Designing a nanobody against a Polyangiaceae STAS/SEC14 domain-containing protein

A methionine on a helix, with other hydrophobic side chains around it, marks the binding site on this STAS/SEC14 domain-containing protein from Polyangiaceae. All three binding loops (CDRs) of the starting nanobody reach it.

Target sequence: MSTSSSFEERFGPHRLRFEAPNQICTVLDGSLSVDEAQGIIDRIYEIGRKHGPLLSMLDVTRYKTSGERVRQVFLRGSTERIPVVAGAIFGASFPIRIAMSMVLTAGAHILPSRFSFPVTFVATEAEARAWLASHRPADSERTGPGELLPTGT

Starting binder: QVQLVESGGGSVQAGGSLRLSCAASGNTSGIAGMGWFRQAPGKEREGVAALFPRFGNTYYADSVKGRFTVSLDNAKNTVYLQMNSLKPEDTALYYCAAADISSVGRDDYREYYAYWGQGTQVTVSA

Computed backbone of the complex, before any changes:
Amino acid sequence: MSTSSSFEERFGPHRLRFEAPNQICTVLDGSLSVDEAQGIIDRIYEIGRKHGPLLSMLDVTRYKTSGERVRQVFLRGSTERIPVVAGAIFGASFPIRIAMSMVLTAGAHILPSRFSFPVTFVATEAEARAWLASHRPADSERTGPGELLPTGT
Amino acid sequence: QVQLVESGGGSVQAGGSLRLSCAASGNTSGIAGMGWFRQAPGKEREGVAALFPRFGNTYYADSVKGRFTVSLDNAKNTVYLQMNSLKPEDTALYYCAAADISSVGRDDYREYYAYWGQGTQVTVSA
């Protein structure tokens, strides 16, 4: 049985695609509900448990800001490390860049073990993929999810 | 509490340049990022540029992209706004603002900014 099969799932209008061997691609379309946000994060944890540390690409071209209750899905609850070693976000408007930067910065401050990975904002999918490729964990150093931490401050 | 003090405003002709400075003092441990806003008479205060140091990224309103540059001097706790190729429509009161991590629950990004300077006037003549 191949362990490297790609798949895609829907959470309302949003899509989460796994691209073997270790990349996830999330497309946000409109606003997130609490249930959609919770479903996506729970699924990311599940994928990371099976496939090890993930490269995360997030398309926010059509994303609309979500309310406080949705942001709380990411800022409260589990302290378990998000199984992502690097994240790239593309397509963000100015307000969306600010909103997402606030959540990520607050997350790193409030739940540092959960949000311990580098994140970048770029204009296009191609730029996001190039950046993520430069952040692949070394093969000989992969021993478990989330063991690679961002360096530099 | 954080105090923000702007300087560098003034009058210039269209096509000219100005550099605004904003010195931050006080307890900055809860500050997520810094930004520049502007307000022309009779208009809402609008975001012009933002910097969130954790990511090293800068963000600009479409109306100023390619003309304005925001930067941070960590050693001096000072954020700058370099404004080039100024236009009469850039005439406004410019504010420095600091985003407080505790404001992450707000719906409007302008409400993330808990601390504001007094403002510095920029006037661009035709």

The structures and binding outcomes here are computer predictions, not measurements. Numbering is sequential along each chain, with no antibody scheme, and the methionine is target M102. Each mutant is made from and compared with the baseline, the best design so far. All mutations are in the binder.

1. What follows from N to Q at position 57 in CDR2, with Y to I at position 112 in CDR3? Result: A predicted loss. Residue 57 only grazes the target in either form. Isoleucine keeps the tyrosine's contacts with target I98, A99 and M102. Elsewhere, binder Y113 reaches target I98, but binder F55 and Y109 lose target V119 and F94, respectively.

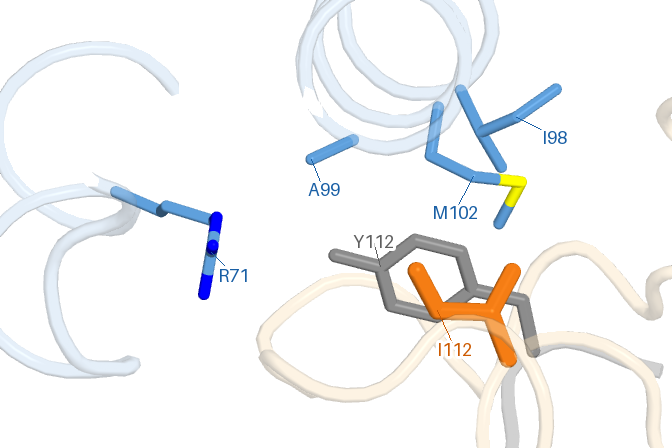
Y to I at position 112, with the old side chain in gray, the new in orange, and target R71, I98, A99 and M102 in blue. In every panel, a dashed line is a polar contact in that particular model; only those that persist from model to model count as bonds in the text.

2. How does CDR2 respond to F to I at position 52 and R to I at position 54? Result: The predicted loss is large. In the baseline, binder F52 rests against target I98, S101 and M102, while binder R54 meets target A108 and hydrogen-bonds to the backbone of target F115. The mutant cannot be placed reliably, and the missing ring, the missing bond or both may be responsible.

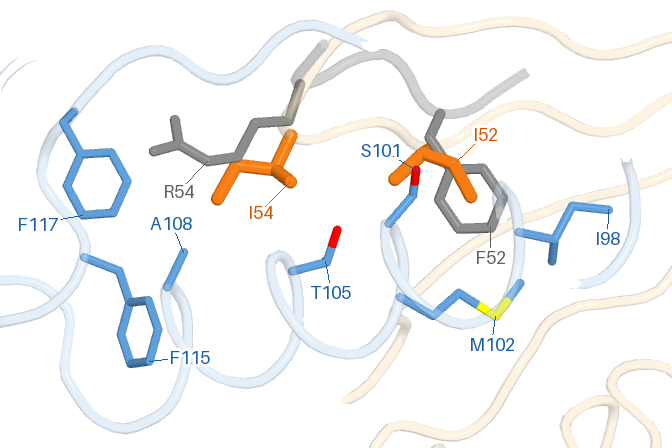
F to I at position 52 and R to I at position 54, near target I98, M102, A108 and F115.

3. What does Y to I at position 112 do alone? Result: It gives a predicted loss. Isoleucine again meets target I98, A99 and M102, and binder Y109 again loses target F94, although binder D107 picks up target T65. The broad ring may help hold CDR3 in a way that a branched side chain does not.

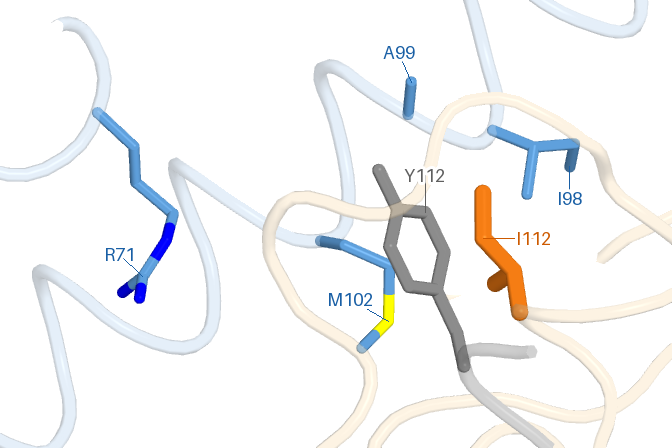
Y to I at position 112, beside target I98, A99 and M102.

4. What about T to L at position 58 in CDR2 and Y to L at position 109 in CDR3? Result: A large predicted loss. Residue 58 only brushes target R97, before and after. Leucine at 109 keeps target P95 and I98 but misses F94, which suggests that contact between the aromatic rings matters.

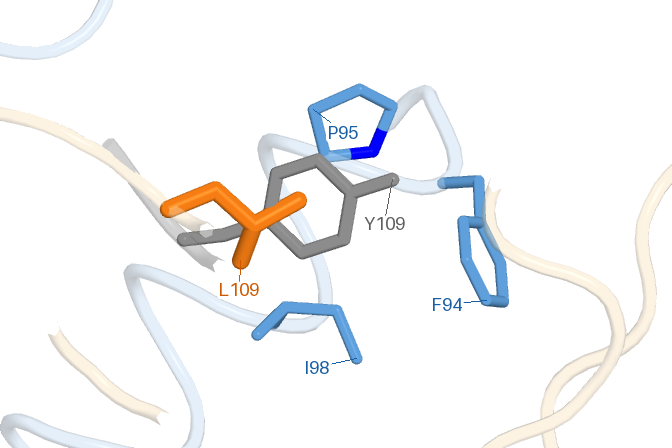
Y to L at position 109, with target F94, P95 and I98.

5. How does A to L at position 32 in CDR1 fare with F to S at position 52? Result: The pair brings a large predicted loss. Baseline A32 touches target M102 and T105, and binder F52 also leans on that methionine. No dependable complex emerges for the mutant. Leucine may crowd the helix, or serine may leave its hydrophobic face uncovered.

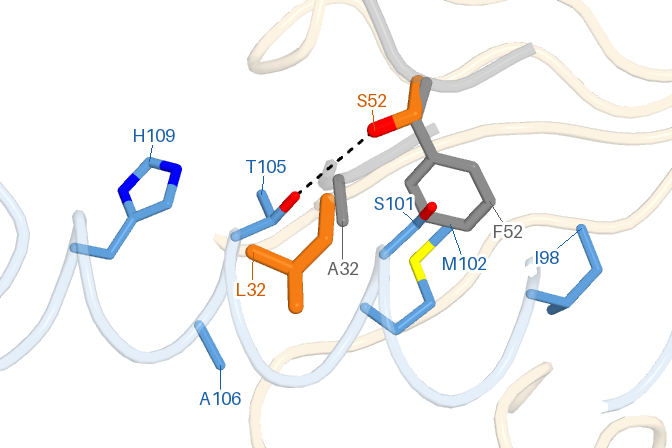
A to L at position 32 and F to S at position 52, near target I98, S101, M102 and T105.

6. What is the effect of A to Y at position 99 in CDR3? Result: A large predicted loss. The binder's alanine makes only glancing contact with target M102, and with tyrosine the nanobody's placement becomes uncertain. A light contact need not mean spare room, and the ring may simply be too big.

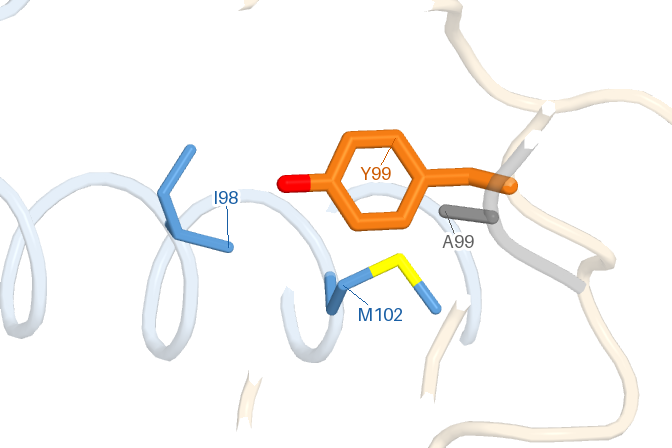
A to Y at position 99, beside target I98 and M102.

7. What comes of Y to W at position 59 in CDR2 and S to T at position 103 in CDR3? Result: This mutant shows a predicted loss. Tryptophan stays against target F94 and R97 but lacks the tyrosine's hydrogen bond to target S101. Residue 103 skims target M102 either way. The larger ring may fit less well, though neither mutation is tested alone.

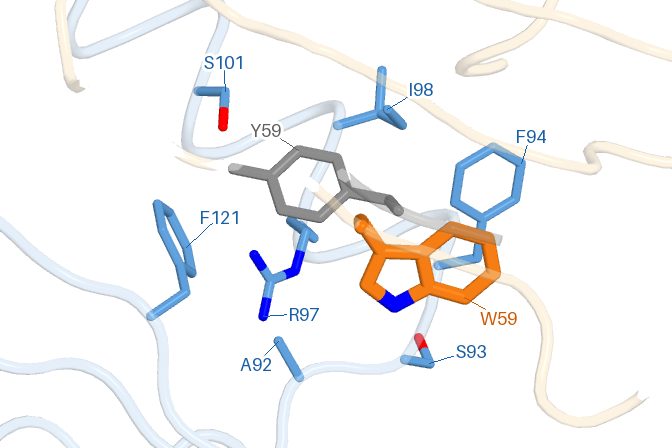
Y to W at position 59, with target F94, R97, S101 and F121.

8. What if Y to F at position 59 accompanies Y to D at position 109? Result: A large loss is predicted. Phenylalanine gives up the bond to target S101 while adding contact with target I98 and F121, and binder D107 gains a bond to the backbone of target E68. Aspartate, however, leaves target F94 and I98 and scarcely reaches P95. A short, charged side chain on this hydrophobic patch is the likelier cause.

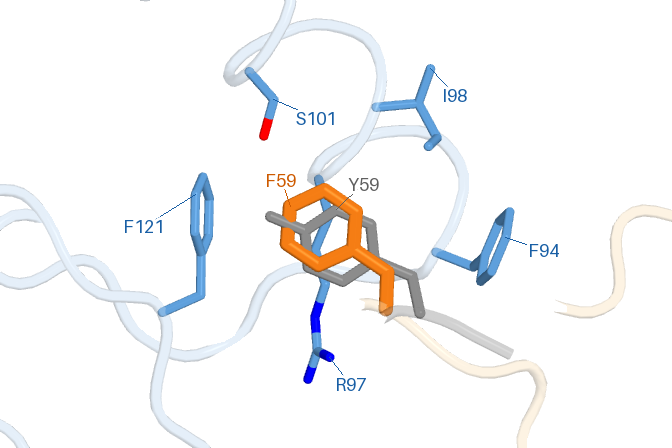
Y to F at position 59, among target F94, R97, I98, S101 and F121.

9. How do F to N at position 55 in CDR2 and I to F at position 101 in CDR3 fare together? Result: A predicted gain, and both enter the baseline. Phenylalanine at 101 keeps target A106 and H109 and adds T105, which binder A32 lets go. Asparagine gives up the old contacts with target L104 and V119, while binder R54 gains a hydrogen bond to the backbone of target A108. Wider coverage of the helix may help, but the credit cannot be divided.

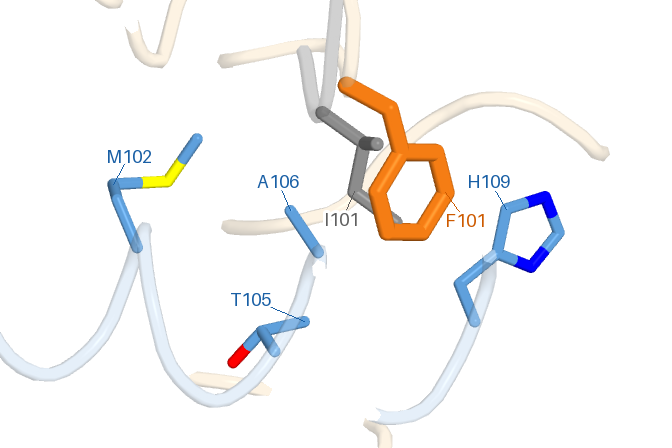
I to F at position 101, beside target M102, T105, A106 and H109.

10. What happens with Y to F at position 59 and S to A at position 103? Result: Predicted binding is essentially unchanged, so the baseline stays. Phenylalanine keeps target F94, R97 and F121 and touches S101 without a hydrogen bond. Residue 103 remains marginal, and binder A32 and N57 pick up target T105 and F121, respectively. The hydroxyl seems dispensable here, which points further toward the aspartate in mutant 8.

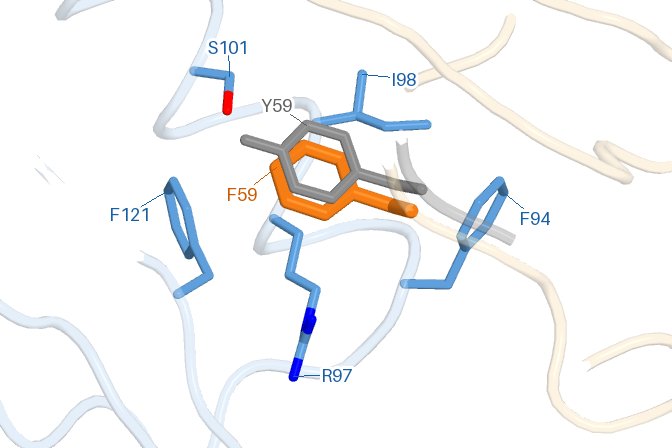
Y to F at position 59, with target F94, R97, S101 and F121.

11. How does CDR3 take F to L at position 101 and Y to S at position 113? Result: The outcome is a large predicted loss. Binder F101 covers target T105, A106 and H109 in the baseline, and binder Y113 lies against target I98. With both rings gone, no trustworthy binding arrangement is found, possibly because too much hydrophobic surface is removed.

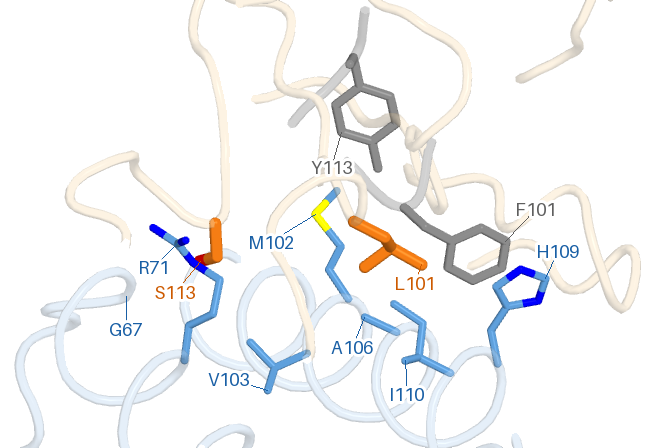
F to L at position 101 and Y to S at position 113, with target M102, A106 and H109.

12. What do F to L at position 52 and R to K at position 54 produce? Result: A large predicted loss. Hydrophobicity and charge are preserved, yet the mutant has no reliable position on the target. Shape may be the issue: leucine lacks the flat face that covers target I98, S101 and M102, and lysine may not reproduce arginine's bond to the backbone of target A108.

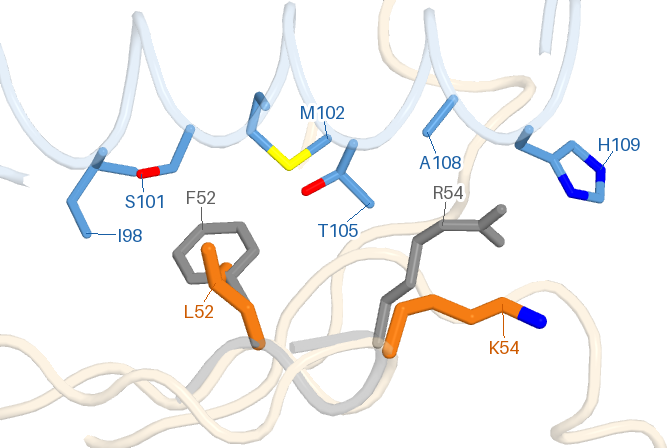
F to L at position 52 and R to K at position 54, overlaid on the baseline's pose near target I98, M102 and A108.

13. What does Y to H at position 59 do? Result: It yields a predicted gain and is carried forward. Histidine keeps target F94, R97 and F121 and the hydrogen bond to S101, adding contact with target I98 and a bond to R97. Binder N57 gains target F121, while binder A50 loses target F94 and I98. A compact ring with two nitrogens appears to suit this partly polar spot.

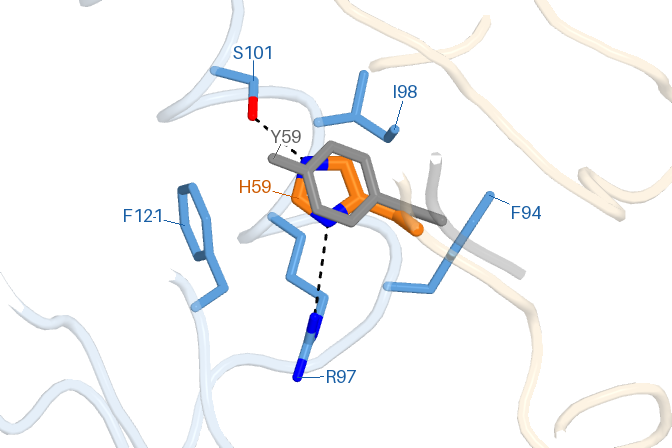
Y to H at position 59, among target F94, R97, I98, S101 and F121.

14. What about Y to F at position 113? Result: There is no appreciable predicted change, and tyrosine stays. Phenylalanine settles against target I98, which the tyrosine only brushes in this baseline. The closer contact brings no evident benefit, and the hydroxyl seems to matter little.

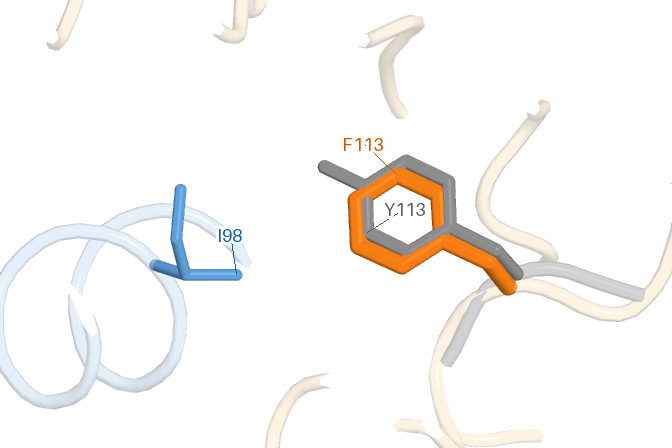
Y to F at position 113, beside target I98.

15. What follows from D to A at position 100 and Y to R at position 109, both in CDR3? Result: A large predicted loss. Binder D100 hardly meets target M102, whereas binder Y109 covers target F94, P95 and I98. The mutant's complex is too uncertain to read. Charge probably suits that patch poorly, although the aspartate could also support the loop's shape.

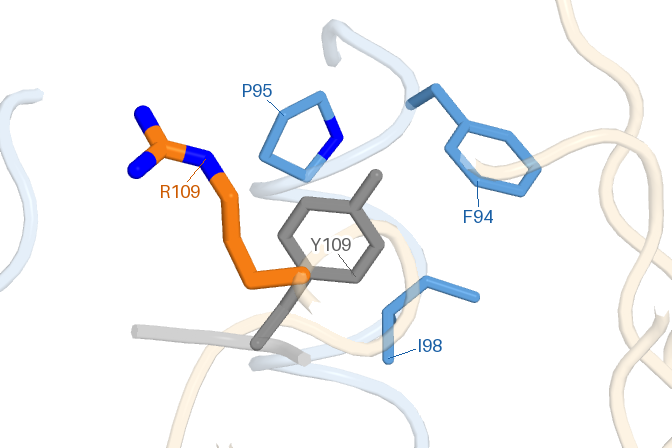
Y to R at position 109, overlaid on the baseline's pose with target F94, P95 and I98.

16. How does N to F at position 57 fare with R to S at position 106 in CDR3? Result: A gain is predicted, and both mutations are kept. Phenylalanine trades a hydrogen bond to the backbone of target V119 for packing across target S101, L104, V119 and F121. Residue 106 loses its backbone bond to target R71 and only grazes T65. Binder N55 and Y113 gain target T105 and I98, respectively, while binder H59 loses target I98 and binder V104 loses target R71 and M102. The ring bridging helix and strand plausibly outweighs these losses, though its effect is not isolated.

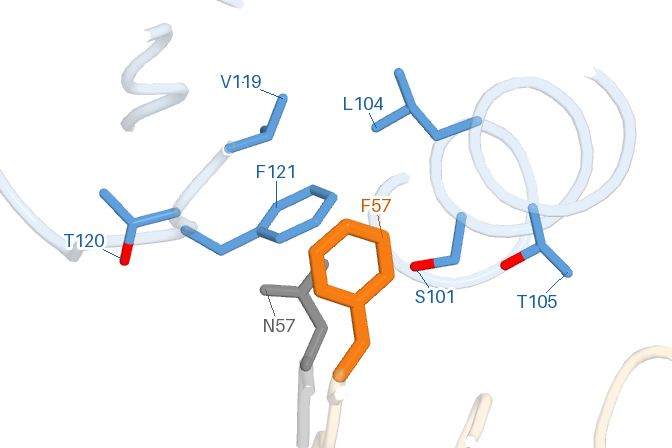
N to F at position 57, with target S101, L104, V119 and F121.

Mutant 16 is the best design overall, a large predicted gain over the start. Its new residues are N55, F57, H59, F101 and S106.

Final binder: QVQLVESGGGSVQAGGSLRLSCAASGNTSGIAGMGWFRQAPGKEREGVAALFPRNGFTHYADSVKGRFTVSLDNAKNTVYLQMNSLKPEDTALYYCAAADFSSVGSDDYREYYAYWGQGTQVTVSA

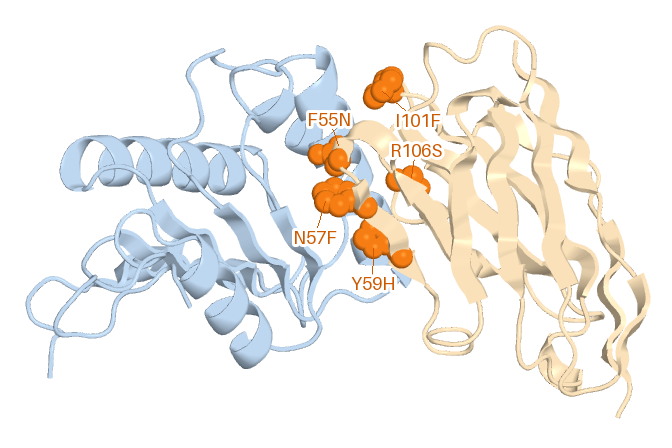
The whole final complex, with the target in pale blue, the binder in pale orange, and side chains that differ from the start as orange spheres.

The predictions favor a binder that covers this target's hydrophobic helical surface with aromatic rings. Binder F52 and Y112 flank target M102, binder Y109 covers target F94, P95 and I98, and either tyrosine or phenylalanine serves at binder position 113. Phenylalanines at binder positions 101 and 57 extend the cover toward target H109 and the strand residues V119 and F121, respectively, though each arrives with a second mutation. For polar contacts, the predictions favor histidine at 59, bonding to target R97 and S101, and keeping arginine at 54 by the backbone of target A108.

They disfavor tyrosine in place of the small alanine at binder position 99, and isoleucine at 112. On the evidence of paired mutations, they also argue against non-aromatic replacements at 52 and 109, whether aliphatic, polar or charged.